A histidine sits beside a tyrosine on a loop of our target, a blue (type 1) copper domain-containing protein from Alphaproteobacteria, and a nanobody is modelled against that patch. The structures here are all generated by a model, and every effect on binding is predicted by scoring them, with nothing measured.

The target sequence, possibly one domain of the full protein: MFLDRRTVTAMLVGLGFSGRAAWAQGKTVDVSMAQSPKMRFVPETVTVKAGDTVKWTNPHNISHTVTFDPSKAATAANAALPAGVEPFDSGAVEEEGTFSHTFTVKGTYKYVCAYHEAMGMVGTVIVT

The starting nanobody: EVQLVESGGGLVQAGGSLRLSCVASGIIDDRKELAWYRQPPGNERDWVATIFDTLTFYADSVKGRFTVSRDNAKNTLYLQMNSLEPEDTATYYCWDPRGNIWGQGTLVTVSS

The predicted pose of the binder on its target:
């Protein structure tokens, strides 16, 4: 058992809420939106723990999206979500823009760039 | 509101060439990215090529045979199609990803 004495009481009072509060500073994992040699998410697959945040950064002037929504994907399986997870979407992420999302439900999340899915710009977040 | 109009399709023999045009017009004219898609008869739309400013990207099936380019002064996207094969027969569409705007398409038929 790893101890964080600063949050122990919060963890016991409300597991649904205290779980998030007990891990108030989950780790942030970075994903870059690359354009060379092809438009892609780098890394294409990341593994995080529930409560961690993934931060997508677009360092280039080509706009992208981070789309976790099967209804907005050309191939719904490329944006498949765990059961019970509501779809979400960054919208356009412009040059120097970022999008962050904190993952709380375990499972495998697939996502696309809605603009460049057909070019193979797809990604995966595995939440453990 | 951006409108996209394709032209230049037609009937061509295998081994021939065609150049397609897509004229972008409307209220917003700062679109930097446009793409070509094609829909073979009875099939889904397939990505063909994308241009963003001077950067170009091609589907493997057309790389080396097709060239995408644009004339920014005319807001026109071009697709030069060389060494055409019967498998290139399709309706070709221009797409603005940002606006999710499609043109009406132009039919290319490549006869053997």

Numbering runs sequentially along each chain, not by an antibody scheme. Mutations are always in the nanobody, and each mutant is compared with the parent sequence, meaning the best design up to that point.

We begin with E33N/T50Y. In CDR1, E33 hydrogen-bonds to the target's H116, while T50 in CDR2 only grazes the target's M119. This mutant is predicted to be strongly deleterious, and the model cannot place it reliably. Asparagine removes a charge and tyrosine adds considerable bulk, so either could be responsible.

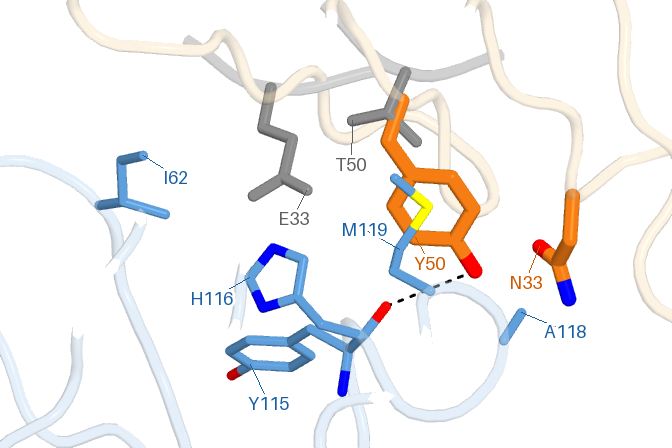
T50Y and E33N near target H116 and M119, with old side chains in gray, new ones in orange and target residues in blue. The close-ups each come from a single predicted structure, whose polar contacts are dashed; the description keeps to bonds found in a majority of the models.

F57L/P97A trims two side chains: F57 in CDR2, which lies against the target's M39 and M119, and P97 in CDR3, which rests on its Y115. The result is expected to be a much weaker binder. No dependable pose emerges, perhaps because two hydrophobic contacts shrink at once.

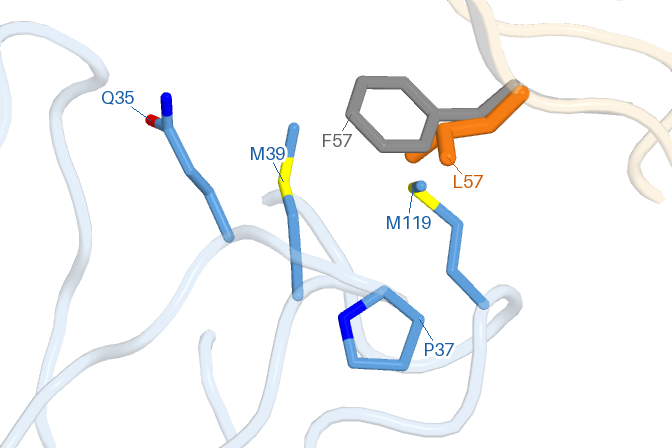
F57L overlaid on the parent's pose, near target M39 and M119.

Next comes F52L/R98W. F52 in CDR2 covers target N61 and I62. R98 in CDR3 hydrogen-bonds to target S63, forms a salt bridge with E94 and leans on Y115. By the score the mutant is far inferior, and its position on the target is uncertain. Tryptophan cannot replace the salt bridge, which may be part of the cost.

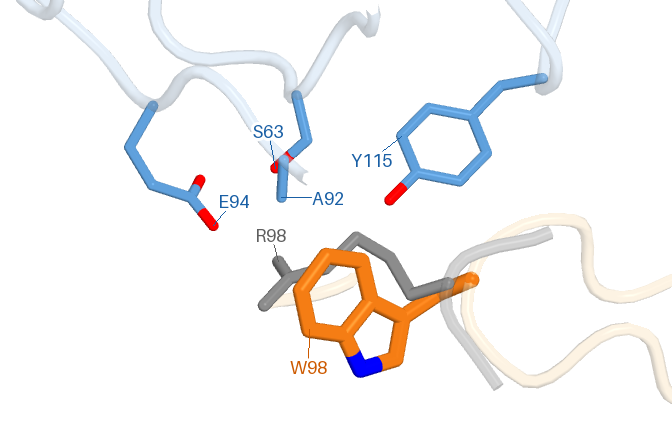
R98W beside target S63, E94 and Y115.

F52L/R98K changes the same two residues, with lysine at 98. It is predicted to weaken binding, though less severely. K98 keeps the salt bridge to target E94 but loses the hydrogen bond to S63, and L52 reaches only I62. Since both mutants share F52L, lysine evidently suits this setting better than tryptophan, plausibly through its charge.

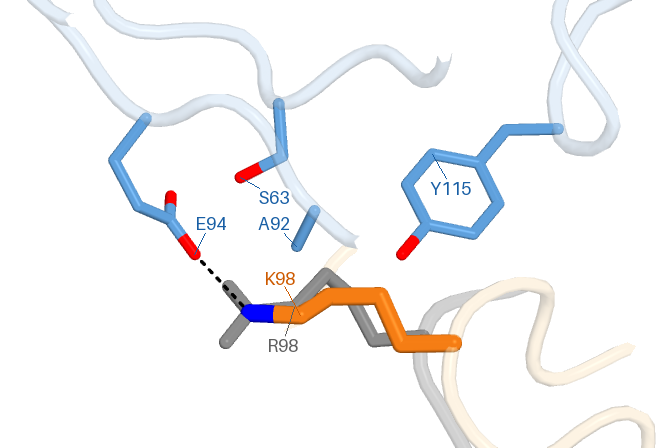
R98K beside target S63, E94 and Y115.

F52L/F57Q replaces both CDR2 phenylalanines, which between them cover target N61, I62, M39 and M119. The prediction is strongly deleterious, with no settled binding geometry. A polar glutamine is probably a poor partner for two methionines.

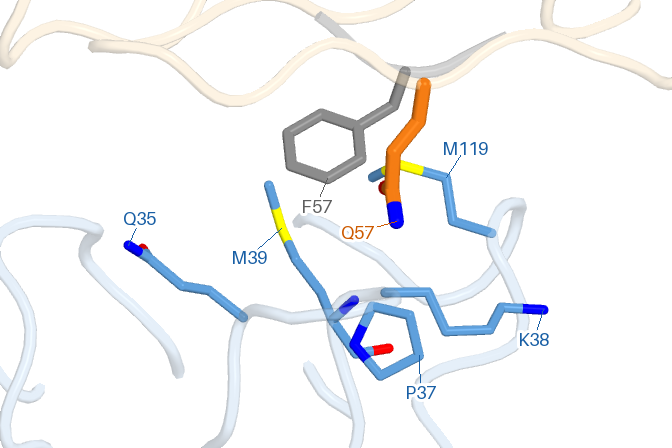
F57Q near target M39 and M119.

With E33S/R98Y, the mutations fall on the partners of target H116 and E94. This mutant is far inferior by the score and cannot be docked with confidence. Removing both charged contacts may leave too little to orient the nanobody.

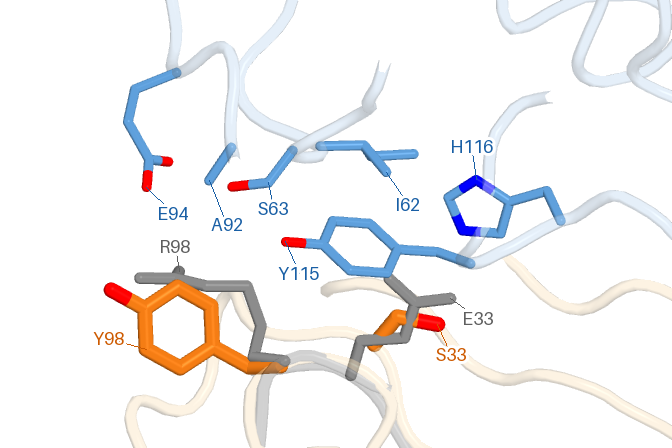
R98Y and E33S overlaid on the parent's pose, near target E94, Y115 and H116.

E33Q/P97L alters the residues touching target H116 and Y115. A weaker binder is expected. Q33 still hydrogen-bonds to H116 and adds contacts with I62 and the backbone of S63. L97 stays on Y115, although the nanobody's W95 loses touch with it. The contacts give no clear explanation, but the missing negative charge is one candidate.

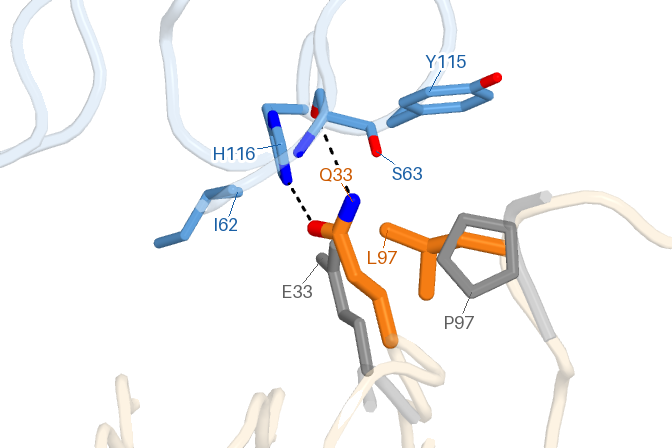
E33Q and P97L with target I62, S63, Y115 and H116.

E33D/W95K shortens the acid facing target H116 and replaces the CDR3 tryptophan that touches Y115. The pair is predicted to be beneficial and becomes the parent sequence. D33 keeps the H116 hydrogen bond and also meets I62, while K95 makes no lasting contact. Elsewhere, the nanobody's T50 settles onto target M119 and its L55 onto Q35. The nanobody may be seated more snugly, though neither mutation can be credited alone.

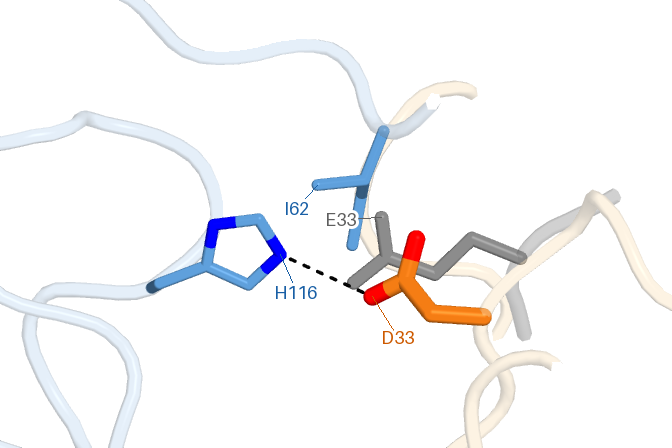
E33D beside target I62 and H116.

In T50P/F57L, both original residues touch target M119, and F57 also touches M39. Binding is predicted to weaken sharply, and the model finds no convincing pose. Proline could distort the strand leading into CDR2, while leucine offers the methionines less surface.

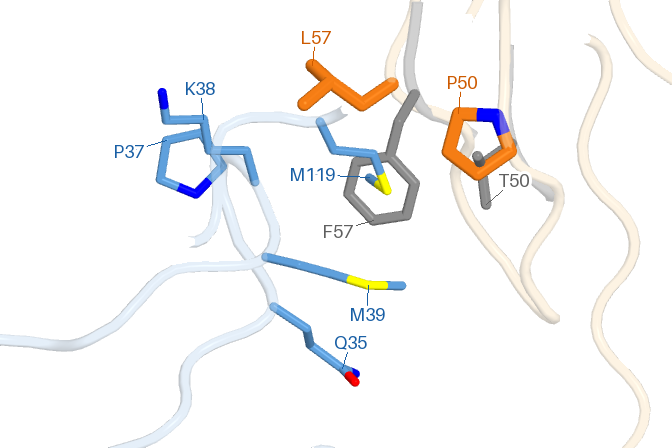
F57L and T50P overlaid on the parent's pose, near target M39 and M119.

F52L/R98G removes the ring that now spans target M39, N61 and I62, along with the arginine reaching S63, E94 and Y115. The score puts it far below the parent sequence. L52 retains only I62, and G98 scarcely brushes Y115, so the likely cause is contact lost on both loops.

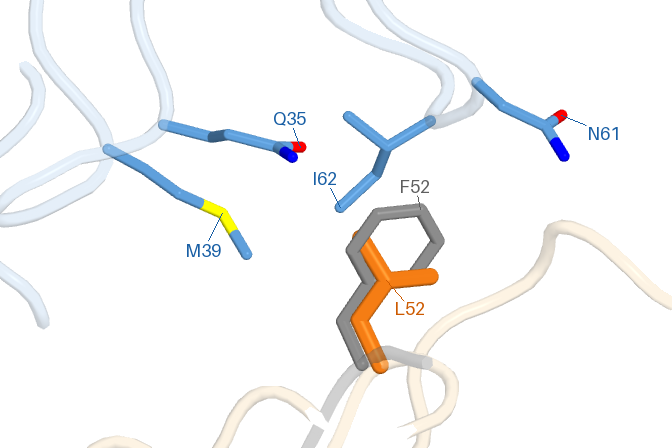
F52L near target M39, N61 and I62.

F52L/F57L puts leucine in place of both rings on the target surface formed by M39, N61, I62 and M119. We get what is expected to be a much weaker binder, without a trustworthy pose. Leucine is still hydrophobic, which suggests that size and shape matter here too.

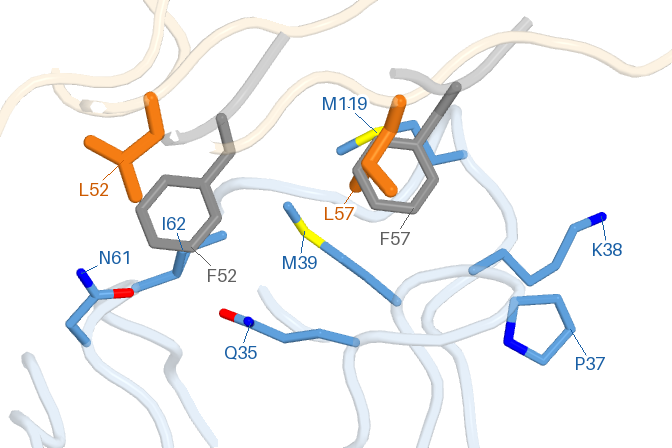
F57L and F52L near target M39, N61, I62 and M119.

F52Y/L55H adds a hydroxyl to the ring over target M39, N61 and I62, and swaps the CDR2 leucine that touches Q35. The change is predicted to be neutral, so the parent sequence stays. Y52 preserves the packing and hydrogen-bonds to N61, and H55 hydrogen-bonds to Q35. Such bonds may only repay the cost of displacing water.

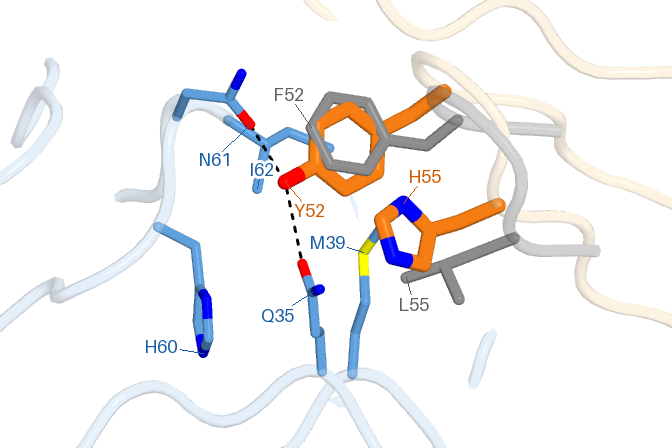
F52Y and L55H with target Q35, N61 and I62.

F52R/R98K places a charge where phenylalanine covers target M39, N61 and I62, and shortens the partner of E94. It is predicted to be highly deleterious, and no reliable complex forms in the model. Lysine at 98 allowed a pose earlier, so suspicion falls on R52, though the parent sequence has changed since.

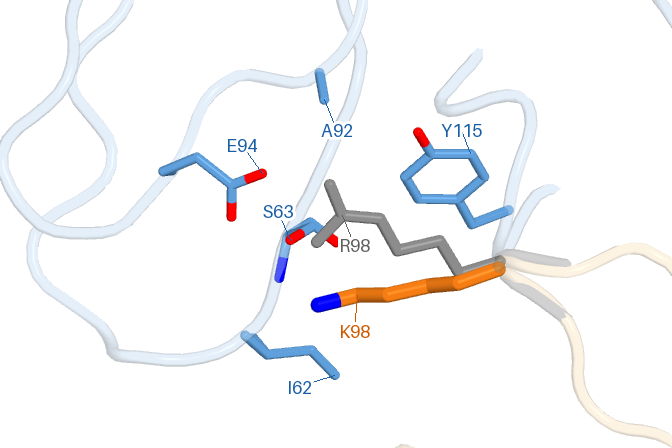
R98K overlaid on the parent's pose, near target S63, E94 and Y115.

F57W/R98S enlarges the ring on target M39 and M119 and cuts back the arginine that engages S63, E94 and Y115. This mutant is superior by the score and is carried forward. W57 keeps both methionine contacts and adds a hydrogen bond to the backbone of Q35, while S98 touches only Y115. The indole's breadth and NH group plausibly outweigh the lost salt bridge, although the mutations are not tested separately.

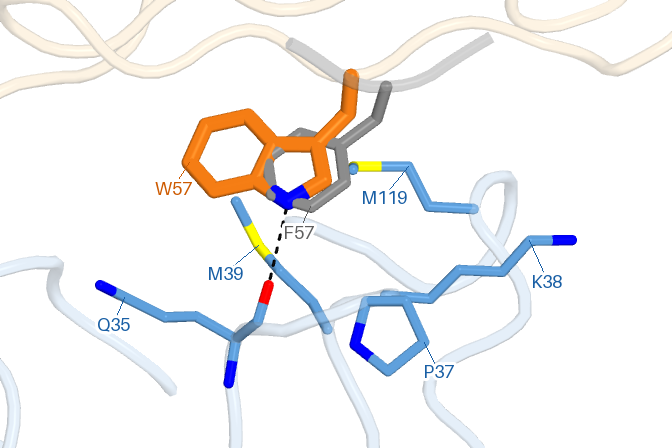
F57W with target Q35, M39 and M119.

L55D/S98F changes the leucine on target Q35 and the new serine on Y115. It is predicted to weaken binding greatly. Yet D55 hydrogen-bonds to Q35, and F98 lies against S63 and Y115. These contacts do not explain the drop, though stripping water from a charged aspartate could be costly.

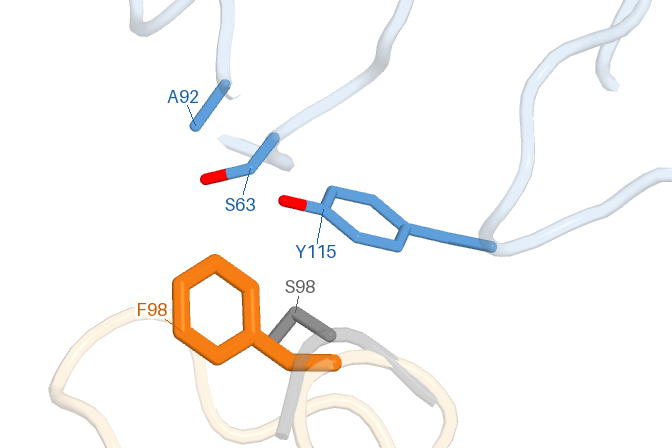
S98F near target S63 and Y115.

F52M/S98H replaces the ring on target N61 and I62 and, again, the serine on Y115. The score is essentially unchanged, and the parent sequence is kept. M52 holds both of its predecessor's contacts, and H98 touches S63 as well as Y115. A long, flexible methionine seems able to cover ground that leucine misses.

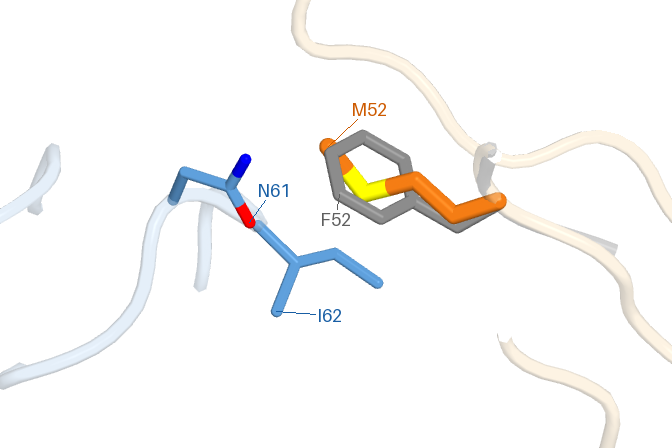
F52M beside target N61 and I62.

F52W/W57I puts tryptophan at the position touching target N61 and I62, and takes it from the one touching Q35, M39 and M119. A far weaker binder is expected. W52 spreads across Q35, M39, H60, N61 and I62 and hydrogen-bonds to the N61 backbone, which the nanobody's R31 now neighbours as it packs against that residue. However, I57 meets only K38 and M39. Losing M119 and the Q35 backbone bond may cost more than the added contacts return.

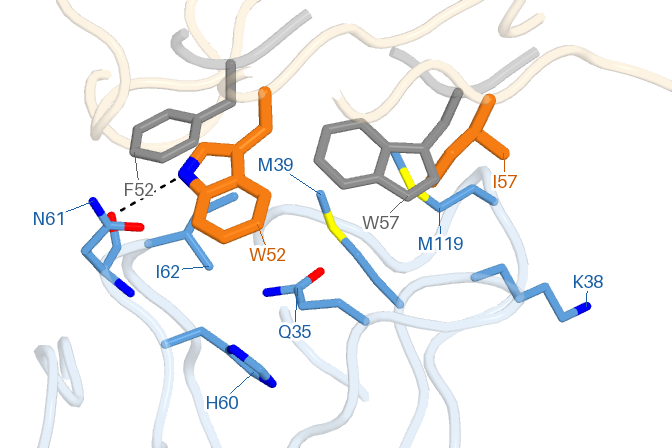
F52W and W57I with target Q35, M39, N61, I62 and M119.

P97V/S98R changes two adjacent CDR3 residues, both resting on target Y115. It is predicted to strengthen binding and becomes the parent sequence. V97 stays on Y115, and R98 recovers its hydrogen bond to S63 and salt bridge with E94. The nanobody's D53 also gains a hydrogen bond to target N61. Having arginine and W57 together is a likely advantage, but valine's share is unknown.

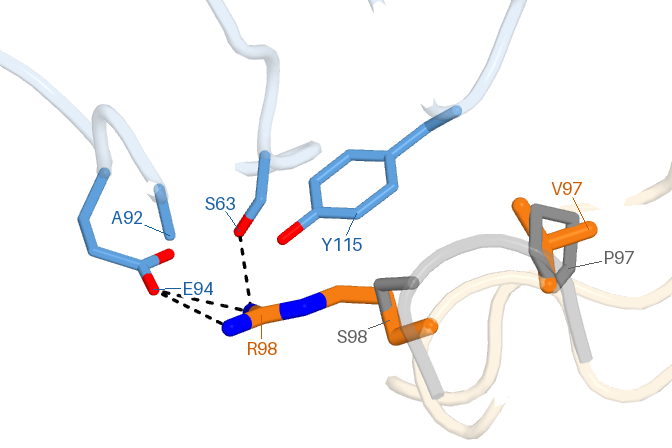
S98R and P97V with target S63, E94 and Y115.

D33L/L55I replaces the aspartate that contacts target I62 and H116, and the leucine on Q35. The mutant is far inferior by the score and has no well-defined pose. Leucine cannot hydrogen-bond to H116, the more obvious loss, though the branching of I55 may contribute.

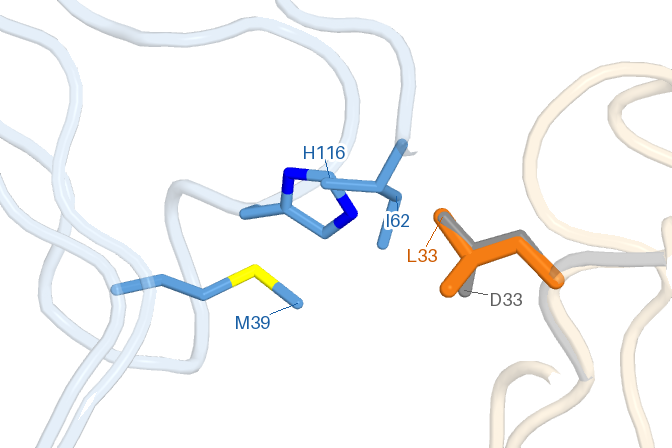
D33L overlaid on the parent's pose, near target I62 and H116.

The best design overall therefore carries E33D/F57W/W95K/P97V, with R98 back where it began. It has a confidently modelled interface and is expected to be a much stronger binder than the starting nanobody.

Its sequence: EVQLVESGGGLVQAGGSLRLSCVASGIIDDRKDLAWYRQPPGNERDWVATIFDTLTWYADSVKGRFTVSRDNAKNTLYLQMNSLEPEDTATYYCKDVRGNIWGQGTLVTVSS

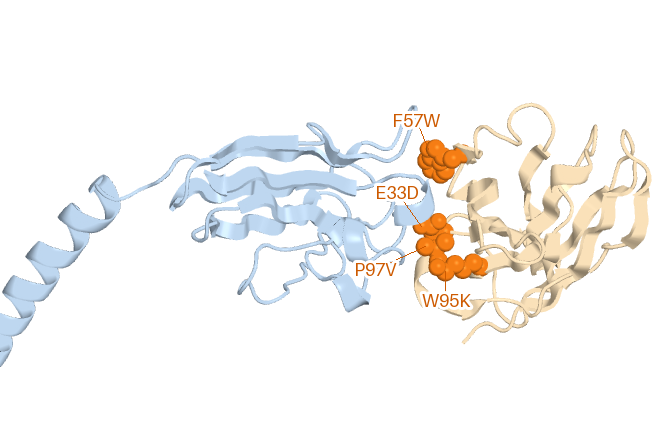
The final complex, with the target in pale blue, the nanobody in pale orange and side chains that differ from the start as orange spheres.

What does this target want? Every mutation comes in a pair, so the lessons are inferences. The predictions favor a large aromatic at nanobody position 57, preferably tryptophan, covering target M39 and M119 and bonding to the Q35 backbone. They favor an acid at 33 facing H116, with aspartate in the best design. Position 52 needs to span N61 and I62, as phenylalanine, tyrosine and methionine do. Arginine at 98 is dispensable in one setting but makes the fullest set of contacts with S63, E94 and Y115, helped on Y115 by a compact hydrophobic residue at 97. Around these, the nanobody's Y37, W47 and T50 cover the target's helical A118 and M119, while its D53 and L55 meet N61 and Q35.

The predictions argue against mutants with an uncharged residue at 33, a smaller nonaromatic one at 57, leucine or arginine at 52, tyrosine or proline at 50, or aspartate at 55. They also show that extra contacts alone need not improve a design.